Target: acyl carrier protein from Streptosporangiaceae (the sequence may be one domain of it), MSSEARADQDVRARIRSIILQVAPNPEGVRASETRLIEDLGYHSLALLELGFTMEDEFDLPPLDQAQVQHITTVEEVEDLVLDLLRASAEG

Starting binder, a nanobody: EVQLVESGGGLVQPGGSLRLSCAASGFTFGDHADAWFRQAPGKEREGVSGIDSEVSSTYYADSVKGRFTISSDNAKNTVYLQMNSLRPEDTAVYYCARLVISEPPDDGSKIEWYWGKGTLVTVSS

The two are predicted to dock like this:
């Protein structure tokens, strides 16, 4: 496993931890493809709170609808945050 | 066509009060949360307060707790932010936002996020 792949896994673990901390039903976690709403019980206010927490924790730029409208799973949140962190570091 | 329209901004002295309104139109019924964000000159947008449509749960940033109150009037499809004890650091453009969970038939739940155009609040002597 490369140093870059290990760093990504460490960031993903931190993101997952935050998602479970904010989740109304963290016991709904699954081995794969855990869904934010259907499995973890996220409702609209919890999703709002998750967005605030992620922006603050990772110093992300403001998100817009195009960036978030297709996100339904924990892994998709991880992918989005990693993409944003990479864009920030390069630019 | 969906719209969020803010109003109630203006110039106010420190210690004063303002009430912001956000009128929503064109939305279908469903679970949603409404929020106020603000962006001060030269700073990133930050969350101020939020309210859930069904359970009346509220959220406040620490910087505004005890001074700001979010509320909603479902009959008018309008969300309010009562801002008391205003300080110069509250000066910002305030944005209304609505987060909607929709459930298209052939996909799972989908997150939709809508913004208003903002209303300017200036707190200055």
């Amino acid at each position: 496993m490369s140093s870059e792949a290990r760093a990504d896994q460490d960031v993903r673990a931190r993101i997952r931890s935050i998602i479970l901390q904010v989740a109304p039903n963290p016991e709904g976690v699954r081995a794969s493809e855990t869904r934010l709403i259907e499995d973890l019980g996220y409702h609209s206010l919890a999703l709002l709170e998750l967005g605030f927490t992620m922006e603050d924790e990772f110093d992300l730029p403001p998100l817009d609808q195009a960036q978030v409208q297709h996100i339904t799973t924990v892994e998709e949140v991880e992918d989005l945050v990693l993409d944003l962190l990479r864009a920030s570091a390069e630019g | 066509e969906v719209q969020l329209v803010e109003s109630g901004g203006g110039l106010v002295q420190p210690g004063g009060s303002l009430r912001l309104s956000c009128a929503a139109s064109g939305f279908t019924f469903g679970d949603h949360a409404d929020a106020w964000f603000r962006q001060a000159p030269g700073k990133e947008r930050e969350g101020v307060s939020g309210i859930d449509s069904e359970v009346s749960s509220t959220y406040y940033a620490d910087s505004v707790k005890g001074r700001f109150t979010i509320s909603s009037d479902n009959a008018k499809n309008t969300v309010y932010l009562q801002m008391n004890s205003l300080r110069p650091e509250d000066t910002a453009v305030y944005y209304c936002a609505r987060l909607v969970i929709s459930e298209p038939p052939d996909d799972g739940s989908k997150i939709e996020w809508y913004w208003g155009k903002g209303t300017l609040v200036t707190v200055s002597s």

Structures and stability effects alike come from computation, scored at the modelled interface; none was measured in an experiment.

**Candidate 1: A33L**

The first substitution is A33L, in CDR1 of the binder. In the starting design, A33 is a small side chain resting against S44 and L45, at a helix on the target. Leucine keeps the nonpolar character but adds considerable bulk.

A33L is predicted to destabilize the complex, so the starting design remains the working design. The model does not place L33 with confidence, so its new contacts cannot be read. A likely reason is size: a surface that accommodates alanine closely may have no room for leucine.

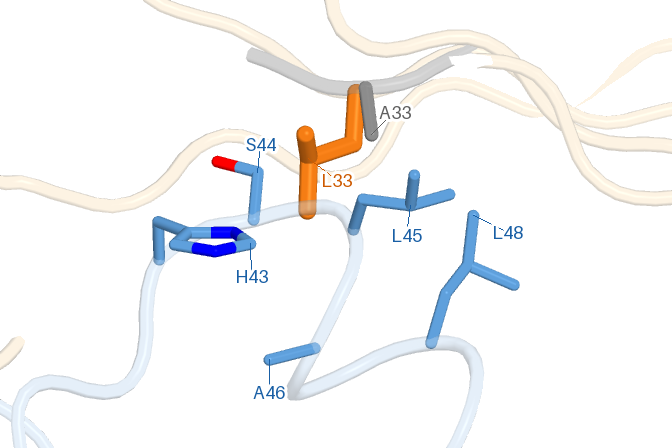
A33L laid onto the earlier design's pose, with the old side chain in gray, the new one in orange and target residues H43, S44, L45, A46 and L48 in blue. Throughout, dashed lines are the polar contacts of just the one model drawn; a bond that most other predictions lack is treated as absent in the text.

**Candidate 2: T58E**

T58 sits in CDR2 of the binder, at the margin of the interface, where it makes only slight contact with target L45. The substitution T58E exchanges a small polar residue for a longer, negatively charged one.

The predicted stability of the complex is essentially unchanged, and the working design stays as it was. E58 still only grazes L45. Elsewhere, binder W113 gains packing against target V68 while A33 loses its contact with L45. The neutral result probably reflects how little position 58 touches in either form.

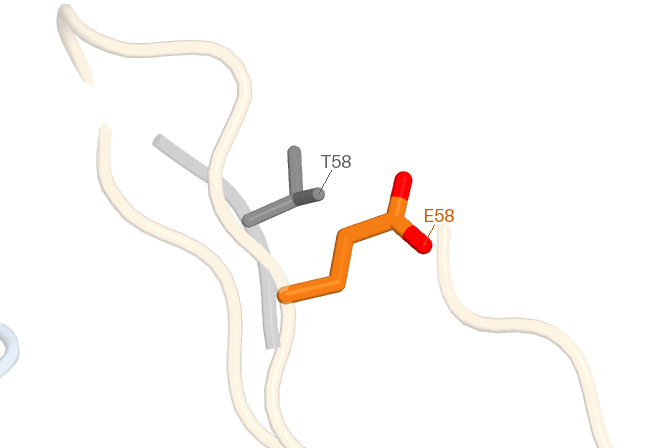
T58E, with no target residue close enough to be drawn.

**Candidate 3: A33V + I111Y**

This candidate changes two binder loops at once. A33, in CDR1, packs against target S44 and L45; I111, in CDR3, packs against L47, on the same target helix. Valine is a modest enlargement of alanine, while tyrosine replaces an aliphatic side chain with a larger aromatic one carrying a hydroxyl.

The pair is predicted to destabilize the complex, and the working design is kept. Neither new residue has a reliable modelled position. Added bulk at both sites is a plausible cause, but the two substitutions were made together, so the loss cannot be assigned to either one.

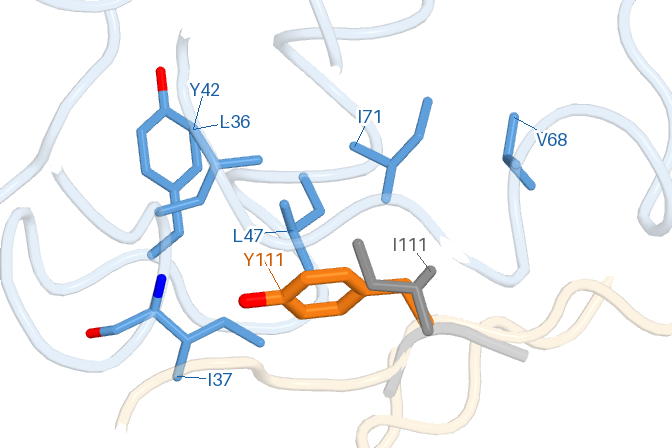
I111Y laid onto the earlier design's pose, with target residues L36, I37, Y42, L47, V68 and I71.

**Candidate 4: A33P + S56G**

Here A33P again alters the CDR1 residue that packs on target S44 and L45. S56G alters CDR2, at a residue with no lasting contact to the target. Proline restricts the backbone; glycine removes a side chain and makes the backbone more flexible.

Together they are predicted to destabilize the complex, leaving the working design in place. The model gives no trustworthy placement for P33 or G56. Since S56 had no steady contact to lose, the proline is the more obvious suspect, perhaps through its rigidity, but this candidate does not separate the two.

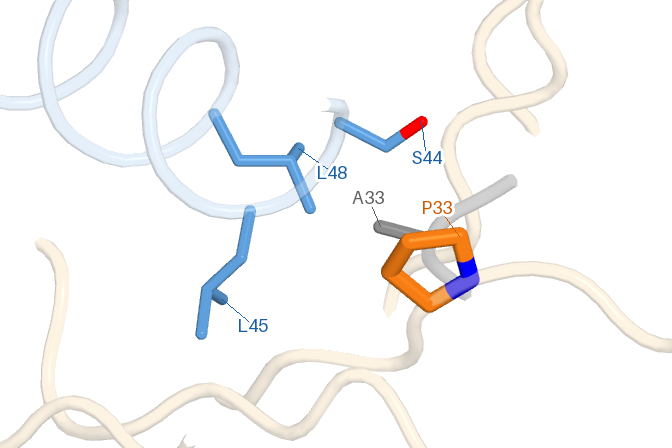
A33P, with target residues S44, L45 and L48.

**Candidate 5: S109T**

S109, in CDR3 of the binder, packs on target I37, and its backbone hydrogen-bonds to E38. S109T preserves the hydroxyl and adds a methyl group, a conservative substitution.

The model predicts no real change in stability, so the working design does not move. T109 still packs on I37, and its side chain now hydrogen-bonds to E38 in place of the backbone bond. Nearby, binder I111 also reaches I37. One polar contact has been exchanged for another, which may be why the overall balance holds.

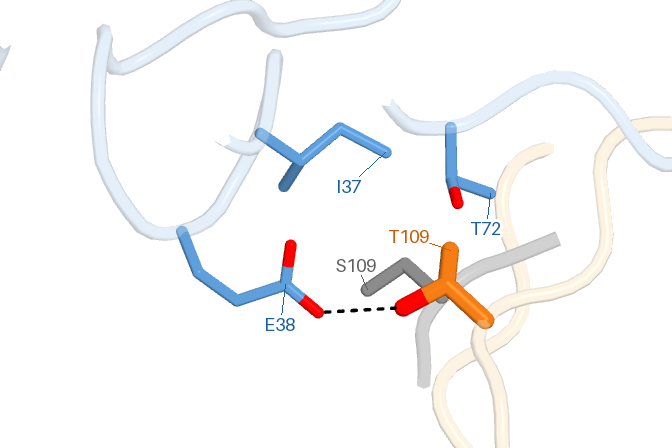
S109T, with target residues I37, E38 and T72.

**Candidate 6: A33T**

Position 33 returns, this time with a polar side chain. A33 packs on target S44 and L45 but has no side-chain group able to form a hydrogen bond. A33T supplies a hydroxyl, along with some extra size.

The predicted stability is about the same, and the working design is retained. The contacts nevertheless look richer: T33 hydrogen-bonds to S44 through both its backbone and its side chain, its side chain also bonds to the backbone of L45, and it packs on S44, L45 and L48. These additions do not explain the lack of a gain; the cost of fitting a larger side chain may offset them.

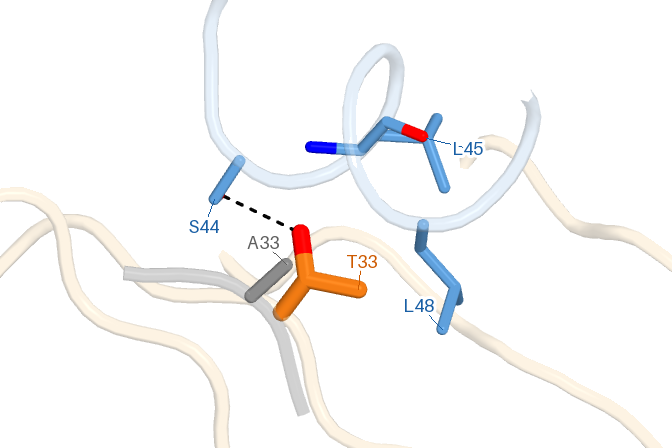
A33T, with target residues S44, L45 and L48.

**Candidate 7: L99H + W113S**

Both substitutions fall in CDR3. L99 packs on target S44, L47 and L48, offering a greasy side chain to a largely greasy patch. W113 packs on L48 and Q65. L99H introduces a polar ring, and W113S replaces a large aromatic with a small polar residue.

This candidate is predicted to destabilize the complex; the working design carries on. Neither H99 nor S113 is placed confidently. The likely reason is lost nonpolar contact, since both substitutions make the binder more polar where it meets L48. How much each contributes is unknown.

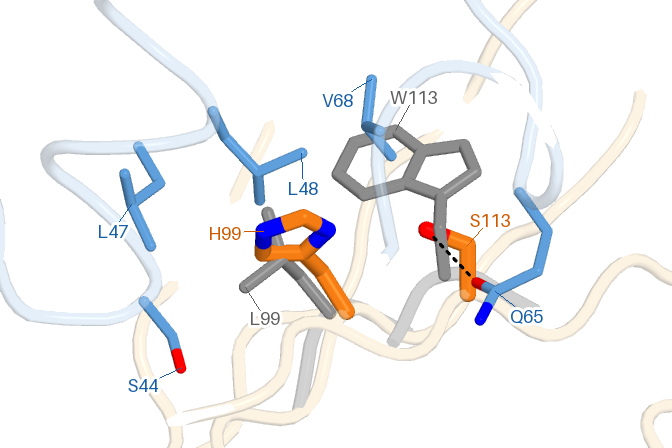
L99H and W113S, with target residues S44, L47, L48, Q65 and V68.

**Candidate 8: W113E + Y114A**

W113 is changed again, now to a charged residue, alongside its neighbor Y114. In the working design W113 packs on target L48 and Q65, whereas Y114 has no steady contact with the target. W113E removes the aromatic ring, and Y114A trims the adjacent side chain.

The pair is predicted to leave stability nearly unchanged, so neither substitution is carried forward. E113 gives up the packing on L48 but forms a backbone hydrogen bond to Q65, while A114, like Y114, makes no steady contact. The new backbone bond may compensate for the packing that was lost.

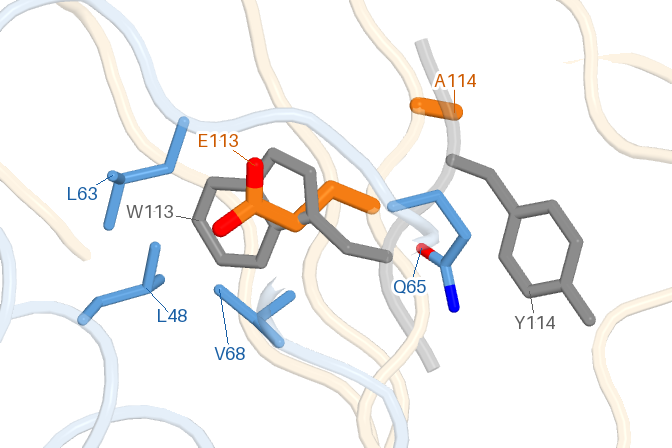
W113E and Y114A, with target residues L48, L63, Q65 and V68.

**Candidate 9: H32Y + A33S**

Two neighboring CDR1 residues change together. H32 just grazes target S44, and A33 packs on S44 and L45. H32Y brings in a larger aromatic with a hydroxyl; A33S adds a hydroxyl with very little extra volume.

The pair is predicted to stabilize the complex and becomes the working design. Y32 forms a backbone hydrogen bond to S44. S33 bonds to S44 through both backbone and side chain, bonds through its side chain to the backbone of L45, and packs on S44, L45 and L48. Binder D31 joins in, packing on S44 and hydrogen-bonding to its backbone. A small hydroxyl probably suits this polar spot, but T33 made the same contacts without a gain, so the credit belongs to the pair.

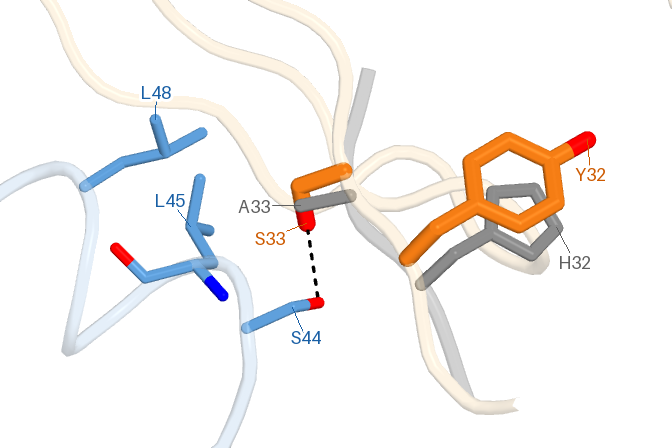
H32Y and A33S, with target residues S44, L45 and L48.

**Candidate 10: D34T + L99G**

D34, in CDR1, has slight contact with target L48. L99, in CDR3, packs on S44, L47 and L48. D34T removes a negative charge, and L99G removes an entire nonpolar side chain.

A large predicted destabilization follows, and the working design keeps both D34 and L99. The model fixes no dependable position for T34 or G99. Glycine has no side chain with which to cover the target leucines, which probably accounts for part of the loss; the share due to D34T cannot be isolated.

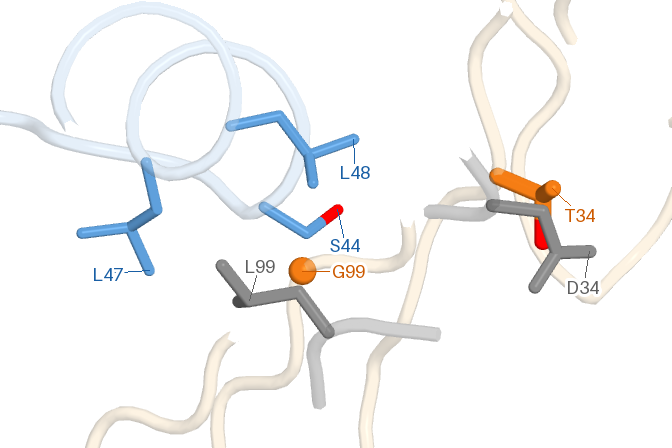
D34T and L99G, with target residues S44, L47 and L48.

**Candidate 11: S109Y**

Position 109 is tested with a much larger residue. In the current working design, S109 packs on target I37 and hydrogen-bonds to E38 through both backbone and side chain. S109Y retains a hydroxyl but sets it on an aromatic ring.

S109Y is predicted to stabilize the complex, and Y109 enters the working design. The bonds to E38 disappear. In their place, the tyrosine side chain hydrogen-bonds to the backbone of I71 and T72, in a target loop, and packs on I37 and T72. The gain likely comes from combining a broad aromatic surface with a polar group, which lets one residue serve both kinds of contact.

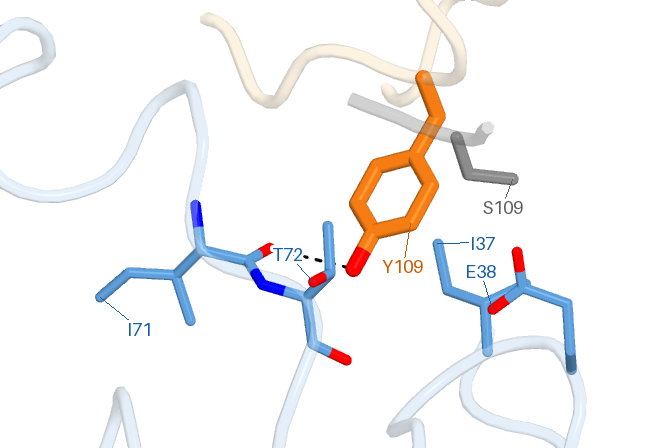
S109Y, with target residues I37, E38, I71 and T72.

**Candidate 12: G50Y + I101H**

G50, in CDR2, lightly touches target L45. I101, in CDR3, packs on I37, H43, S44 and L47, a broad set of contacts for one side chain. G50Y puts a large aromatic where there was no side chain; I101H replaces an aliphatic residue with a more polar ring.

The complex is predicted to be strongly destabilized, so the working design stands. Neither Y50 nor H101 has a confident placement. Crowding at 50 and poorer nonpolar packing at 101 are both reasonable explanations, and nothing here distinguishes them.

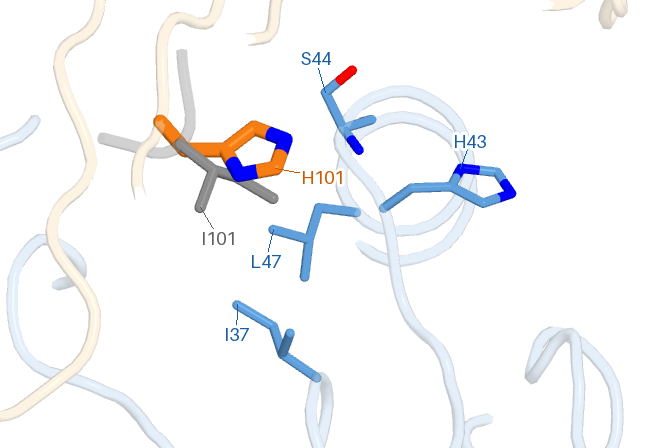
I101H laid onto the earlier design's pose, with target residues I37, H43, S44 and L47.

**Candidate 13: D52H + W113L**

D52, in CDR2, packs on target L45. W113, in CDR3, now packs on L48. D52H replaces a negative charge with an aromatic ring, and W113L replaces a large aromatic with a smaller aliphatic side chain.

Together they are predicted to stabilize the complex, and both are carried forward. H52 still packs on L45. L113 shifts to D64, in a target loop, and makes a backbone hydrogen bond to Q65. Framework residue E44 of the binder also gains packing on P61. Removing a charge beside L45 may help, as may the new backbone bond, but the improvement belongs to the pair.

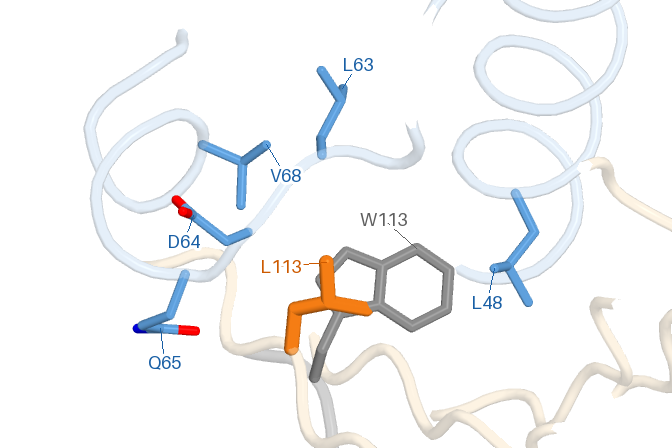
W113L, with target residues L48, L63, D64, Q65 and V68.

**Candidate 14: T58S + L113Y**

T58 still makes only marginal contact with target L45. L113 packs on D64 and hydrogen-bonds to Q65 through its backbone. T58S is a slight trim; L113Y restores an aromatic at 113, this time with a hydroxyl.

Predicted stability is about the same, and the working design keeps T58 and L113. S58 touches L45 as lightly as before. Y113 keeps the backbone bond to Q65 but packs on L48 and V68 instead of D64. Around it, binder F37 gains L48 and E112 gains Q65, while E44 loses P61 and I111 loses V68. Gains and losses appear to cancel.

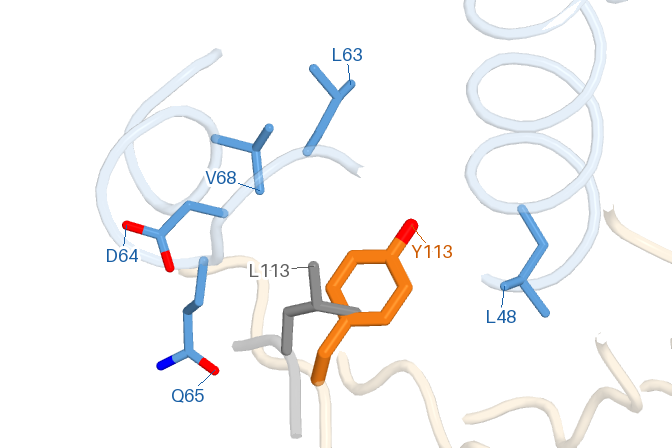
L113Y, with target residues L48, L63, D64, Q65 and V68.

**Candidate 15: L99E**

L99 is now changed alone. Its side chain packs on target S44, L47 and L48. L99E is similar in length but carries a negative charge.

L99E is predicted to destabilize the complex by a large margin, and L99 stays in the working design. E99 still packs on L47 and L48, and its side chain even hydrogen-bonds to the backbone of L48. Contact with S44 is lost; elsewhere, F37 gains L48 and E44 loses P61. The probable cause is the cost of placing a charge against leucines, which one hydrogen bond does not repay.

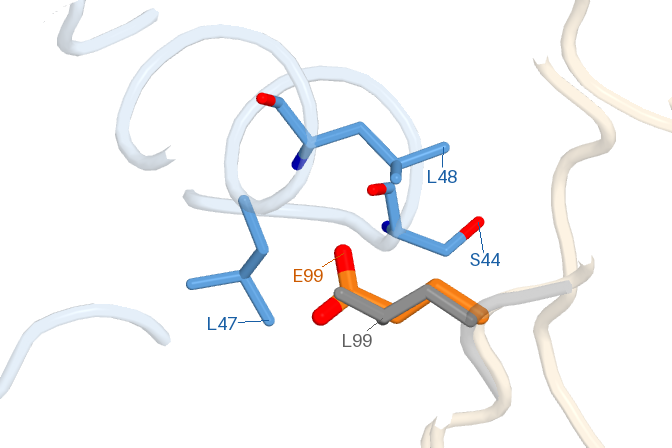
L99E, with target residues S44, L47 and L48.

**Candidate 16: Y32Q + H52Q**

Y32, in CDR1, hydrogen-bonds to target S44 through its backbone. H52, in CDR2, packs on L45. Y32Q and H52Q replace both rings with the same uncharged polar side chain.

The predicted stability barely differs, so Y32 and H52 remain. Q32 keeps the backbone bond to S44, and Q52 keeps its packing on L45; only the E44 contact with P61 is lost. A backbone bond can survive a change of side chain, which may explain the tolerance at 32.

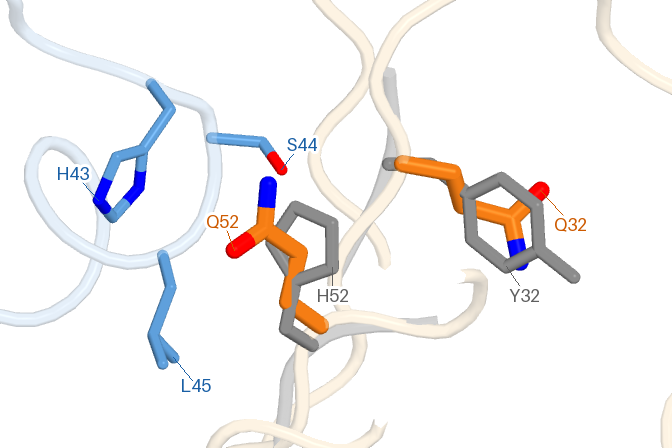
Y32Q and H52Q, with target residues H43, S44 and L45.

**The best design and what the target wants**

The overall best is the working design set by candidate 13, which carries H32Y, A33S, D52H, S109Y and W113L. It is predicted to be far more stable in complex than the start, though its modelled interface is only moderately confident.

Final binder: EVQLVESGGGLVQPGGSLRLSCAASGFTFGDYSDAWFRQAPGKEREGVSGIHSEVSSTYYADSVKGRFTISSDNAKNTVYLQMNSLRPEDTAVYYCARLVISEPPDDGYKIELYWGKGTLVTVSS

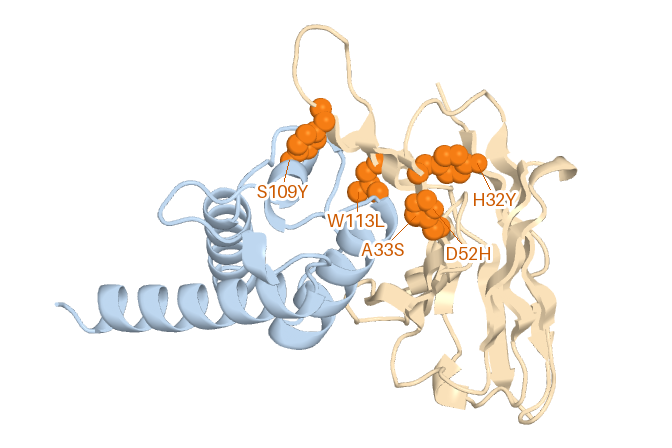
The whole final complex, with the target in pale blue, the binder in pale orange and the side chains that differ from the start as orange spheres.

The predictions favor a nonpolar CDR3 core against the target helix containing S44, L47 and L48. Position 99 is the clearest case: leucine is preferred, and glutamate alone is strongly unfavorable. Histidine and glycine also appear in losing candidates there, though each had a partner. I101 and I111 look worth keeping as aliphatic residues, with less certainty, because their replacements were tested only in pairs.

At 33, keep the side chain small. Leucine alone is unfavorable, valine and proline occur in losing pairs, threonine is neutral, and serine belongs to a winning pair. A hydroxyl here can bond with S44 and the backbone of L45, but those bonds do not guarantee a gain.

At 109, a large aromatic with a hydroxyl is favored: tyrosine reaches I37, I71 and T72, whereas threonine merely matches serine. Position 113 is more permissive. Leucine was part of a winning pair, and a pair containing tyrosine matched it; a backbone bond to Q65 is a useful feature to preserve. Positions 32 and 52 accept glutamine together at no clear cost, and 58 matters little in the changes tried.

Above all, avoid placing charge against the target's leucines or bulk beside S44, and judge a new hydrogen bond by what is given up to make it.